# Shaping a minibinder against a DUF309 protein

The surface that this binder covers belongs to a DUF309 domain-containing protein from Salinicoccus. It is built mostly from helices, with a few loop residues, and it combines aromatic and aliphatic side chains with many charged ones, especially lysine and arginine. The binder is a helical miniprotein of 78 residues.

Target sequence: MKTADLLEFYNELIIKQDYFECHEIMEEAWKSKAERTKEDPEVFLILMAVGEYHYRRGNIAGAVKSYRKALSIFDRRPFALEKGGLEPSIISIMESRLADMHDVRFSPLEFPLTQNILMELNSTYLPGMPYESFLKWRRTRHVTDEFTVNKHRMRDRRQVESDREAALKKRKHQD

Starting binder sequence: METKEEKLARELLEVAKEYREDDDNEEIENKFLDVLSEWHKAKYGEPADKENLEGYPFIDDYIEFLKESIEVYEEARQ

The two are predicted to dock like this:
């Protein structure tokens, strides 16, 4: 997993909180591998982010499924979490969050990132912010922008509207 | 009369629902990806990338998208 892809992923995950974009970035990284499986570390990261996407949007069934699949991947094919930028506690945190999803309203998860990743995120994406200020700032980050929250649905609705407009033009030409 | 594209969209919707309920089933997954590729070919002129994870992580959103797309097909037939 390339450091640049990992930094871009965590910029979207914790700075922008654009969980759909997390999927886009890491799927591209996964597809660029010469040898890949659906149980690769990249797929774990994708499902972790997609779980947050669904949870934030109130699709609890989808969030539960994403988390279960991510945890199942790690159980069957453990990888060095620190090389993915995560502290080992992420596993127990995800298990606890999964157990509570039906009963607890979404709030952004404080992902247990390694110090190295946090320092690189700060220096790369928020270089004017002192590191201790960055750590405090990220704890309170809560993006509620409707476009970011519903990004996949917004893309789908644009496609449906485009198809409807095309069908309407075709009908007018036949009259 | 339904076009090939509309028929494929309806088939894809039903397979997507099966996939949602049993997404660890390799046979159902392959069926979903095959129908997705055929629908994509009918709609856009080229098949979908079957090694894409897009349908798998967002299956609920995709089902809603297909329902809306079918409404458009039905409107166009009037």
């Amino acid at each position: 997993m390339k450091t640049a892809d990992l930094l871009e992923f965590y910029n979207e995950l914790i700075i922008k909180q654009d969980y759909f974009e997390c999927h886009e970035i890491m799927e591209e990284a996964w597809k660029s591998k010469a040898e890949r499986t659906k149980e690769d570390p990249e797929v774990f990261l994708i499902l972790m982010a997609v779980g947050e996407y669904h949870y934030r949007r109130g699709n609890i069934a989808g969030a539960v499924k994403s988390y279960r699949k991510a945890l199942s991947i790690f159980d069957r094919r453990p990888f060095a979490l620190e090389k993915g930028g995560l502290e080992p506690s992420i596993i127990s945190i995800m298990e606890s969050r999964l157990a509570d999803m039906h009963d607890v309203r979404f709030s952004p998860l404080e992902f247990p990132l390694t110090q190295n990743i946090l320092m690189e995120l700060n220096s790369t994406y928020l270089p004017g912010m002192p590191y201790e200020s960055f750590l405090k700032w990220r704890r309170t980050r809560h993006v509620t922008d409707e476009f970011t929250v519903n990004k996949h649905r917004m893309r789908d609705r644009r496609q449906v509207e485009s198809d409807r407009e095309a069908a309407l033009k075709k009908r007018k030409h036949q009259d | 009369m339904e076009t090939k594209e509309e028929k494929l969209a309806r088939e894809l919707l039903e397979v997507a629902k099966e996939y949602r309920e049993d997404d660890d089933n390799e046979e159902i997954e392959n069926k979903f990806l095959d129908v997705l590729s055929e629908w994509h070919k009918a709609k856009y002129g080229e098949p979908a990338d079957k090694e894409n994870l897009e349908g798998y992580p967002f299956i609920d959103d995709y089902i809603e998208f297909l329902k809306e797309s079918i409404e458009v097909y039905e409107e166009a037939r009037q």

Every structure and binding outcome here comes from computation, not from experiment.

At the start, the binder's helix 3 does the packing, through residues such as L53, P57, F58 and F65, while helix 2 and the loops supply salt bridges. Each design below is made from the best sequence so far, called the baseline, and compared with it. Substitutions always refer to the binder.

## 1. D24→Q + E29→K

The D24→Q + E29→K variant is predicted to bind far more weakly than the baseline. Binder D24, in the loop after helix 1, forms a salt bridge with target K69, and binder E29, in helix 2, forms one with target K38. The variant has no reliable placement on the target, so its new contacts are unknown.

Glutamine removes a negative charge, while lysine would set a positive charge against the target's own. Poorer charge pairing is a likely cause, though the share of each substitution is unclear. Neither is kept.

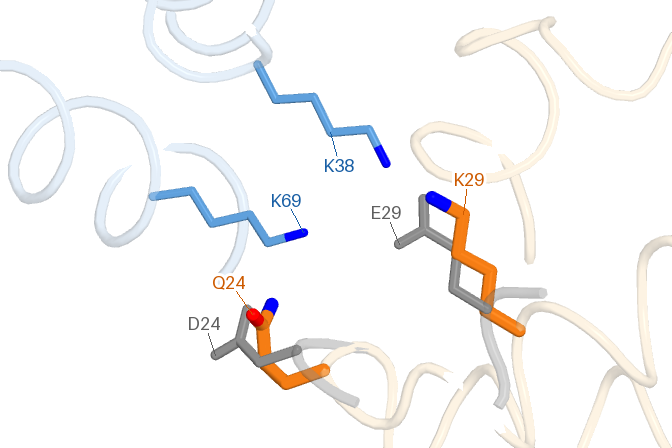
E29→K and D24→Q are shown with target K38 and K69, with old side chains in gray, new ones in orange and target residues in blue. Each close-up shows one of several predicted models, with close polar atoms joined by dashes; the text follows the consensus of the predictions, so the two can differ.

## 2. Y44→L + D60→N + F65→Y

For Y44→L + D60→N + F65→Y, computed affinity is lower than the baseline's. Binder Y44, in helix 2, only grazes target Q159. In helix 3, D60 hydrogen-bonds to target N59, and F65 rests against target D156, Q159 and V160.

The variant's bound arrangement is uncertain. Asparagine keeps aspartate's shape but loses its charge, tyrosine adds a hydroxyl that needs water or a partner, and leucine gives up an aromatic ring. Any of these could matter, and the baseline stays.

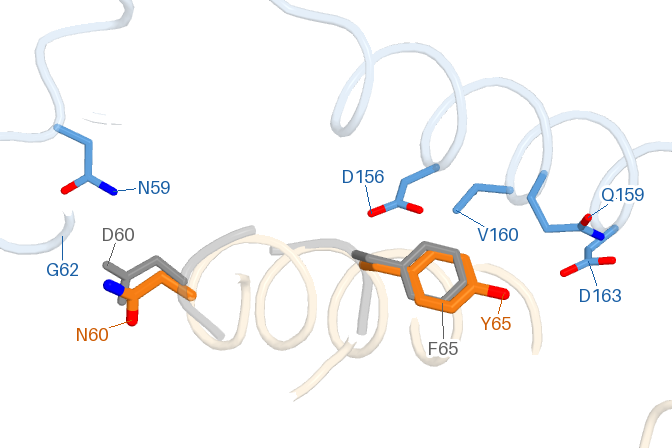
F65→Y and D60→N are shown with target N59, D156, Q159 and V160.

## 3. D60→E + E68→L

Predicted binding strength for D60→E + E68→L seems lower than for the baseline. Both positions lie in helix 3, where D60 hydrogen-bonds to target N59 and E68 leans on target V160.

Leucine might look a natural neighbor for valine, but no dependable complex emerges to show such a contact. The longer acid at position 60 may spoil the hydrogen bond's geometry, or the charge at position 68 may be useful on this arginine-rich surface. Both substitutions are dropped.

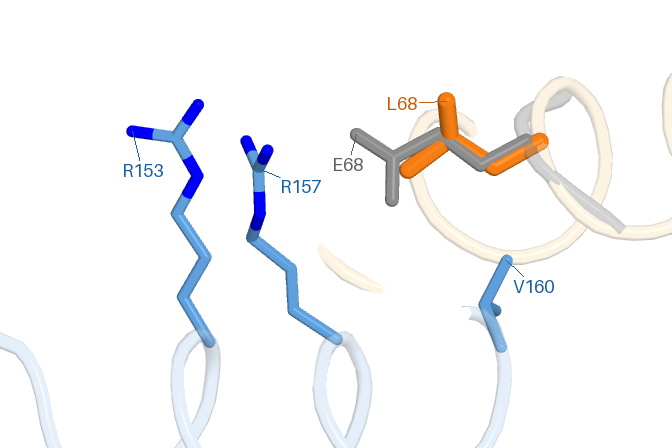
E68→L is shown with target R153, R157 and V160.

## 4. E29→M + L53→M + F65→L

With E29→M + L53→M + F65→L, modelled binding comes out weaker than the baseline's. Binder L53, at the start of helix 3, nestles against target E27, W30, K38 and I46 and makes a backbone hydrogen bond to that glutamate.

The variant cannot be positioned with confidence, so the reasons are tentative. Methionine 29 cannot keep the salt bridge to target K38, methionine 53 is more flexible than leucine, and leucine 65 offers less surface to the target helix around V160. None is carried forward.

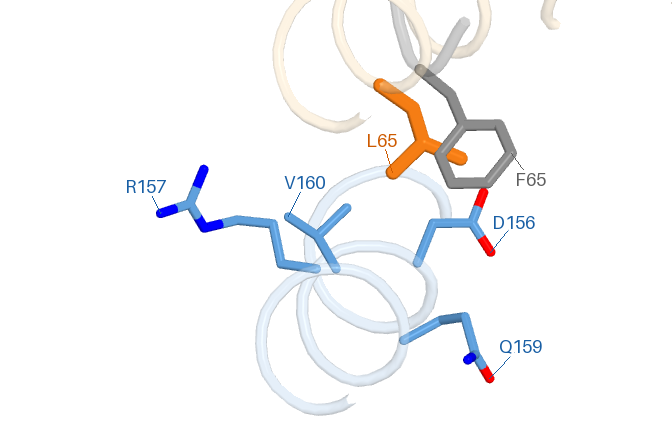
F65→L is shown with target D156, R157, Q159 and V160.

## 5. K43→E + L53→V

Against the baseline, the K43→E + L53→V variant is expected to bind far more weakly. Binder K43, in helix 2, pairs with target D163, and glutamate would turn that attraction into repulsion. Valine at position 53 is shorter than leucine and less suited to a helix, so it may fall short of target W30 and I46.

No trustworthy bound structure is available to separate these explanations. The starting sequence remains the baseline.

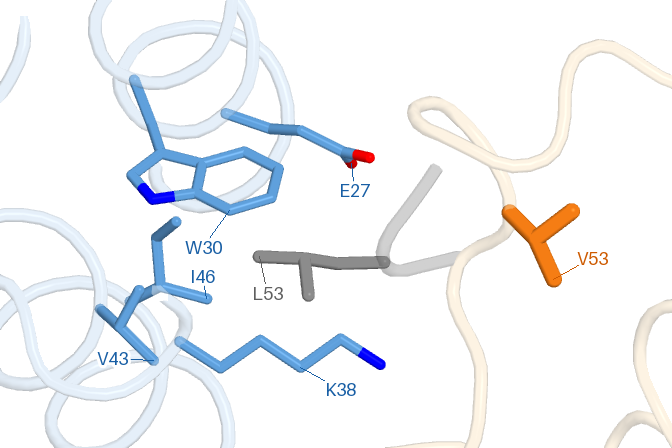
L53→V, laid onto the earlier design's pose, is shown with target E27, W30, K38, V43 and I46.

## 6. A42→V + F58→Y

For A42→V + F58→Y, predicted affinity is similar to the baseline's. Position 42, in helix 2, makes no consistent target contact as either residue. Binder F58, in helix 3, sits among target F20, H23, V50, Y53 and H152, and tyrosine keeps the same neighbors. This largely aromatic site apparently accepts either ring.

Elsewhere, binder E54 gains packing and a hydrogen bond with target H152, but also approaches the like charge of target E24. These effects may offset each other. The baseline is unchanged.

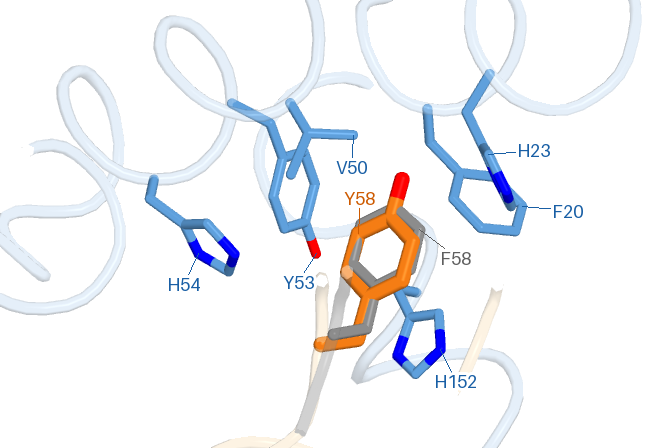
F58→Y is shown with target F20, H23, V50, Y53, H54 and H152.

## 7. Y56→D + F58→Q

Computed binding strength for Y56→D + F58→Q appears far lower than for the baseline. In helix 3, binder Y56 lies against target K69, while F58 occupies the aromatic site just described.

The variant replaces both rings with smaller polar groups and finds no convincing position on the target. Lost nonpolar packing is a plausible cause, and whatever attraction the aspartate has for target K69 does not seem to compensate. Neither substitution can be blamed alone, and neither is kept.

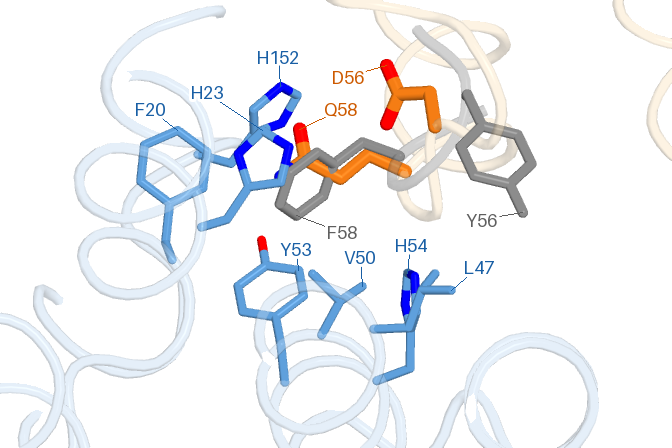
F58→Q and Y56→D are shown with target F20, H23, L47, V50, Y53 and H152.

## 8. R20→E + D24→Y

With R20→E + D24→Y, predicted binding comes out weaker than the baseline's. Binder R20, in helix 1, makes a backbone hydrogen bond with target K65, and the loop residue D24 pairs with target K69.

Glutamate near a target lysine sounds attractive, but the existing contact involves backbone, so the side chain may be poorly aimed for a salt bridge. Tyrosine, meanwhile, cannot replace aspartate's charge. The variant's placement is too uncertain to check either idea, and the baseline stands.

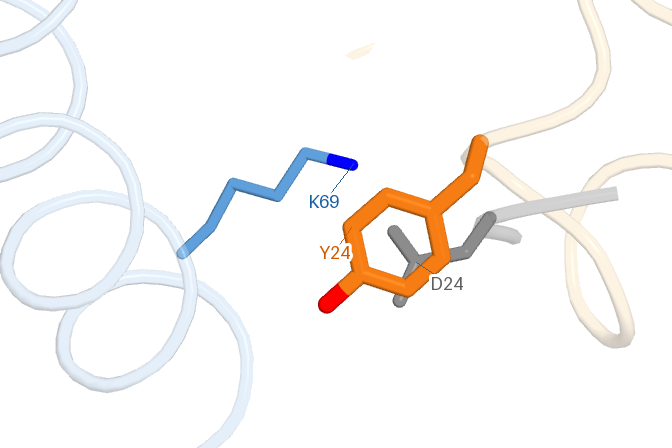
D24→Y is shown with target K69.

## 9. E54→A + P57→L

The E54→A + P57→L variant is predicted to bind far more tightly than the baseline. Both positions are in helix 3. Proline 57 packs against target V50, whereas leucine also reaches target H23, I46 and L47, and the backbone hydrogen bond to target H54 survives. Alanine 54 gives up the salt bridge to target R155 and makes no lasting contact. Binder D24 also loses its bridge to target K69.

Leucine probably fills hydrophobic space that proline leaves open, and both new residues favor helices. The contacts point toward position 57, but the substitutions are not tested separately. Both enter the new baseline.

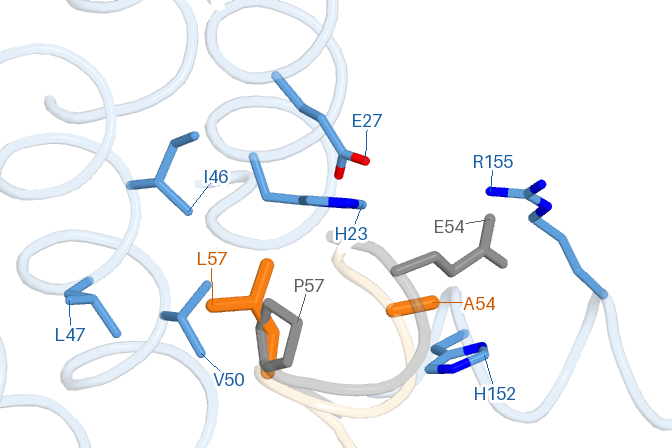
P57→L and E54→A are shown with target H23, I46, L47, V50 and R155.

## 10. N52→S

For N52→S, modelled affinity is higher than the baseline's. This residue sits in the loop just before helix 3, and it only brushes target E27 and K31 whether it is asparagine or serine. Farther away, the salt bridge between binder D24 and target K69 returns.

The local contacts do not explain the gain, although the smaller serine may suit the turn into the helix. It is carried forward.

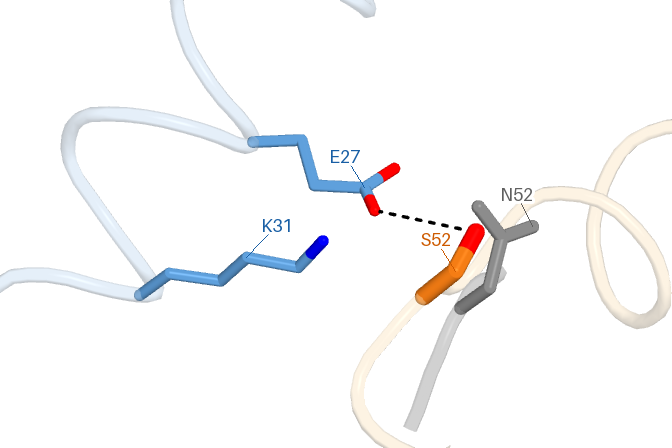
N52→S is shown with target E27 and K31.

## 11. D24→E + Y56→W + E75→K

Predicted binding strength for D24→E + Y56→W + E75→K seems higher than for the baseline. By now binder Y56 lies against target K38 and K69. Tryptophan keeps these contacts and extends to target V43 and L47. Glutamate 24 only skims target K69, losing the salt bridge. Lysine 75, near the end of helix 3, has no steady partner, whereas glutamate there bridges to target R164 and makes a backbone hydrogen bond to target R171.

Binder F58, E68 and V72 also lose packing with target H152, V160 and D163, respectively. The larger ring's hydrophobic reach may outweigh these losses, though its effect is not isolated. All three substitutions join the baseline.

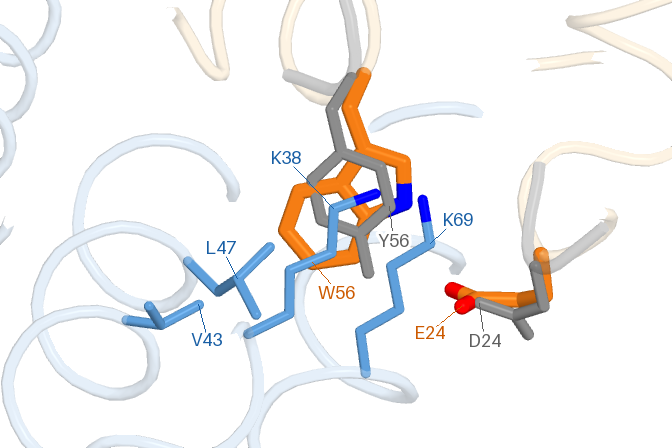
Y56→W and D24→E are shown with target K38, V43, L47 and K69.

## 12. Y19→S + Y62→F

With Y19→S + Y62→F, computed binding comes out far weaker than the baseline's. Binder Y19, in helix 1, has only a glancing contact with target K38, and serine has no consistent one. Position 62, in helix 3, has no steady target contact before or after. Binder W56, however, stops packing against target K38.

Such modest contact changes hardly account for so large a drop. One or both tyrosines may support the binder's fold or hold interface residues in place. Both are retained.

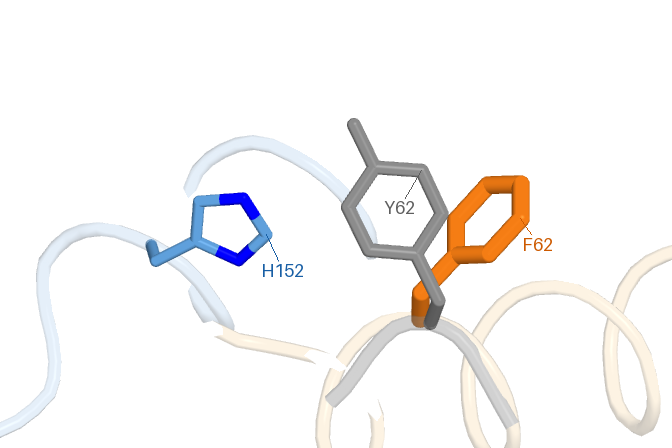
Y62→F is shown with target H152.

## 13. S52→N + W56→D + F58→Y

Compared with the baseline, the S52→N + W56→D + F58→Y variant is expected to bind far more weakly. In this baseline, binder S52 hydrogen-bonds to target E27, W56 covers target K38, V43, L47 and K69, and F58 meets target F20, H23, V50 and Y53. The variant yields no reliable complex.

Aspartate 56 is the leading suspect, since it puts a small charged group where a large ring meets nonpolar surface, and it also appears in design 7. Tyrosine 58 seems tolerated in design 6, while asparagine 52 undoes an earlier gain and may add to the loss. The baseline holds.

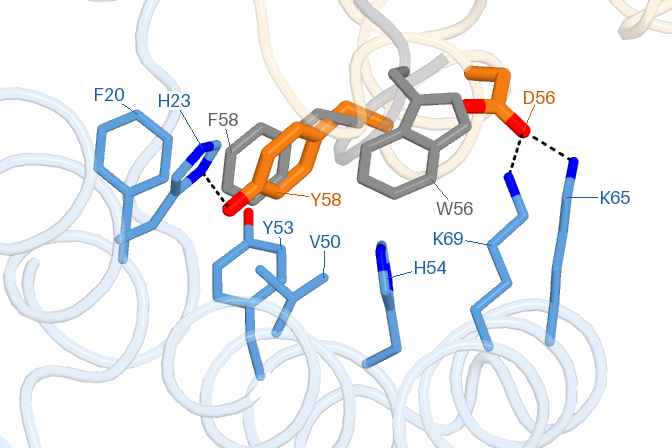
F58→Y and W56→D are shown with target F20, H23, V50, Y53, K65 and K69.

## 14. D60→L

For D60→L, predicted affinity is far lower than the baseline's. The helix 3 aspartate hydrogen-bonds to target N59, whereas leucine's side chain cannot and scarcely reaches it. Binder F58 regains contact with target H152, evidently without making up the difference.

This single substitution ties the loss to position 60. Designs 2 and 3 are consistent with a preference for a short, charged hydrogen-bond acceptor here, though they carry other changes. Aspartate stays.

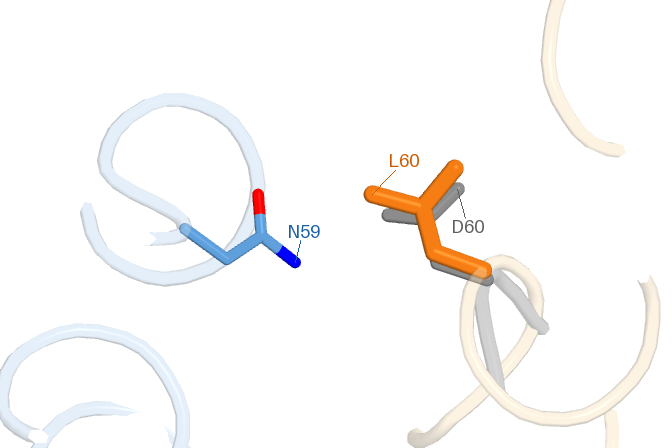
D60→L is shown with target N59.

## 15. R77→A

Modelled binding strength for R77→A seems level with the baseline. Arginine 77, at the end of helix 3, has no stable target contact, and alanine just grazes target R171.

Elsewhere, binder M1 gains a backbone hydrogen bond to target R171, binder E6 forms a salt bridge with the same arginine, and binder A76 meets target L168. These contacts near the chain ends may be too mobile or exposed to add much. The substitution is not adopted.

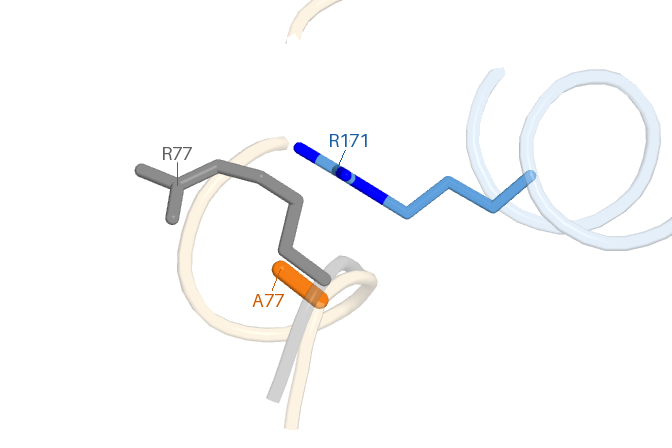
R77→A is shown with target R171.

## What the predictions favor

The best sequence overall is design 11, which differs from the start by D24→E + N52→S + E54→A + Y56→W + P57→L + E75→K. It is predicted to bind far better than the starting binder, and its interface is modelled with confidence.

Final binder sequence: METKEEKLARELLEVAKEYREDDENEEIENKFLDVLSEWHKAKYGEPADKESLAGWLFIDDYIEFLKESIEVYEKARQ

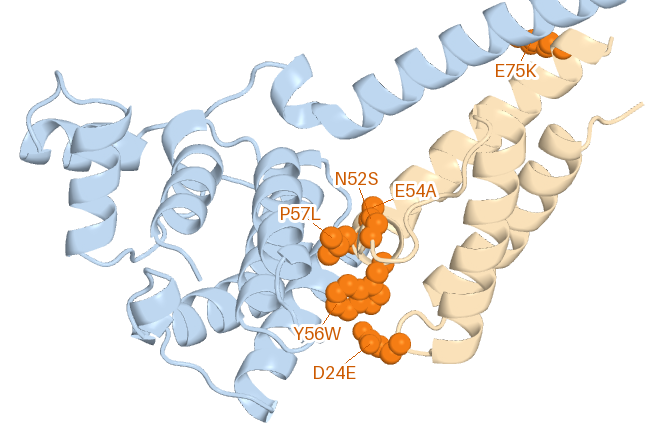
The final complex is shown with the target in pale blue, the binder in pale orange and the side chains that differ from the start as orange spheres.

The predictions favor a substantial hydrophobic face at the beginning of binder helix 3. Leucine 53 lies against target W30, tryptophan 56 reaches target V43 and L47, and leucine 57 covers target I46, L47 and V50. Position 58 appears to need an aromatic ring, phenylalanine or tyrosine, beside target F20 and Y53. Farther along, binder F65 and V72 extend the interface to target V160 and R164.

Around that face, the predictions favor well-matched polar groups. The clearest evidence supports aspartate at binder position 60, facing target N59, and serine at position 52. Binder D23, E29, D49, E51, D61, E64 and E68 pair with target lysines and arginines, and binder K43 pairs with target D163. Not every salt bridge is essential, since those from binder positions 24, 54 and 75 disappear in improved designs.

The changes to avoid, judging mostly from combined substitutions, are reversing the charges at positions 29 and 43, shortening leucine 53, and replacing the rings at 56 and 58 with small polar groups. The predictions also argue against a nonpolar residue at position 60, and against assuming that Y19 and Y62 are free to change just because they make little contact with the target.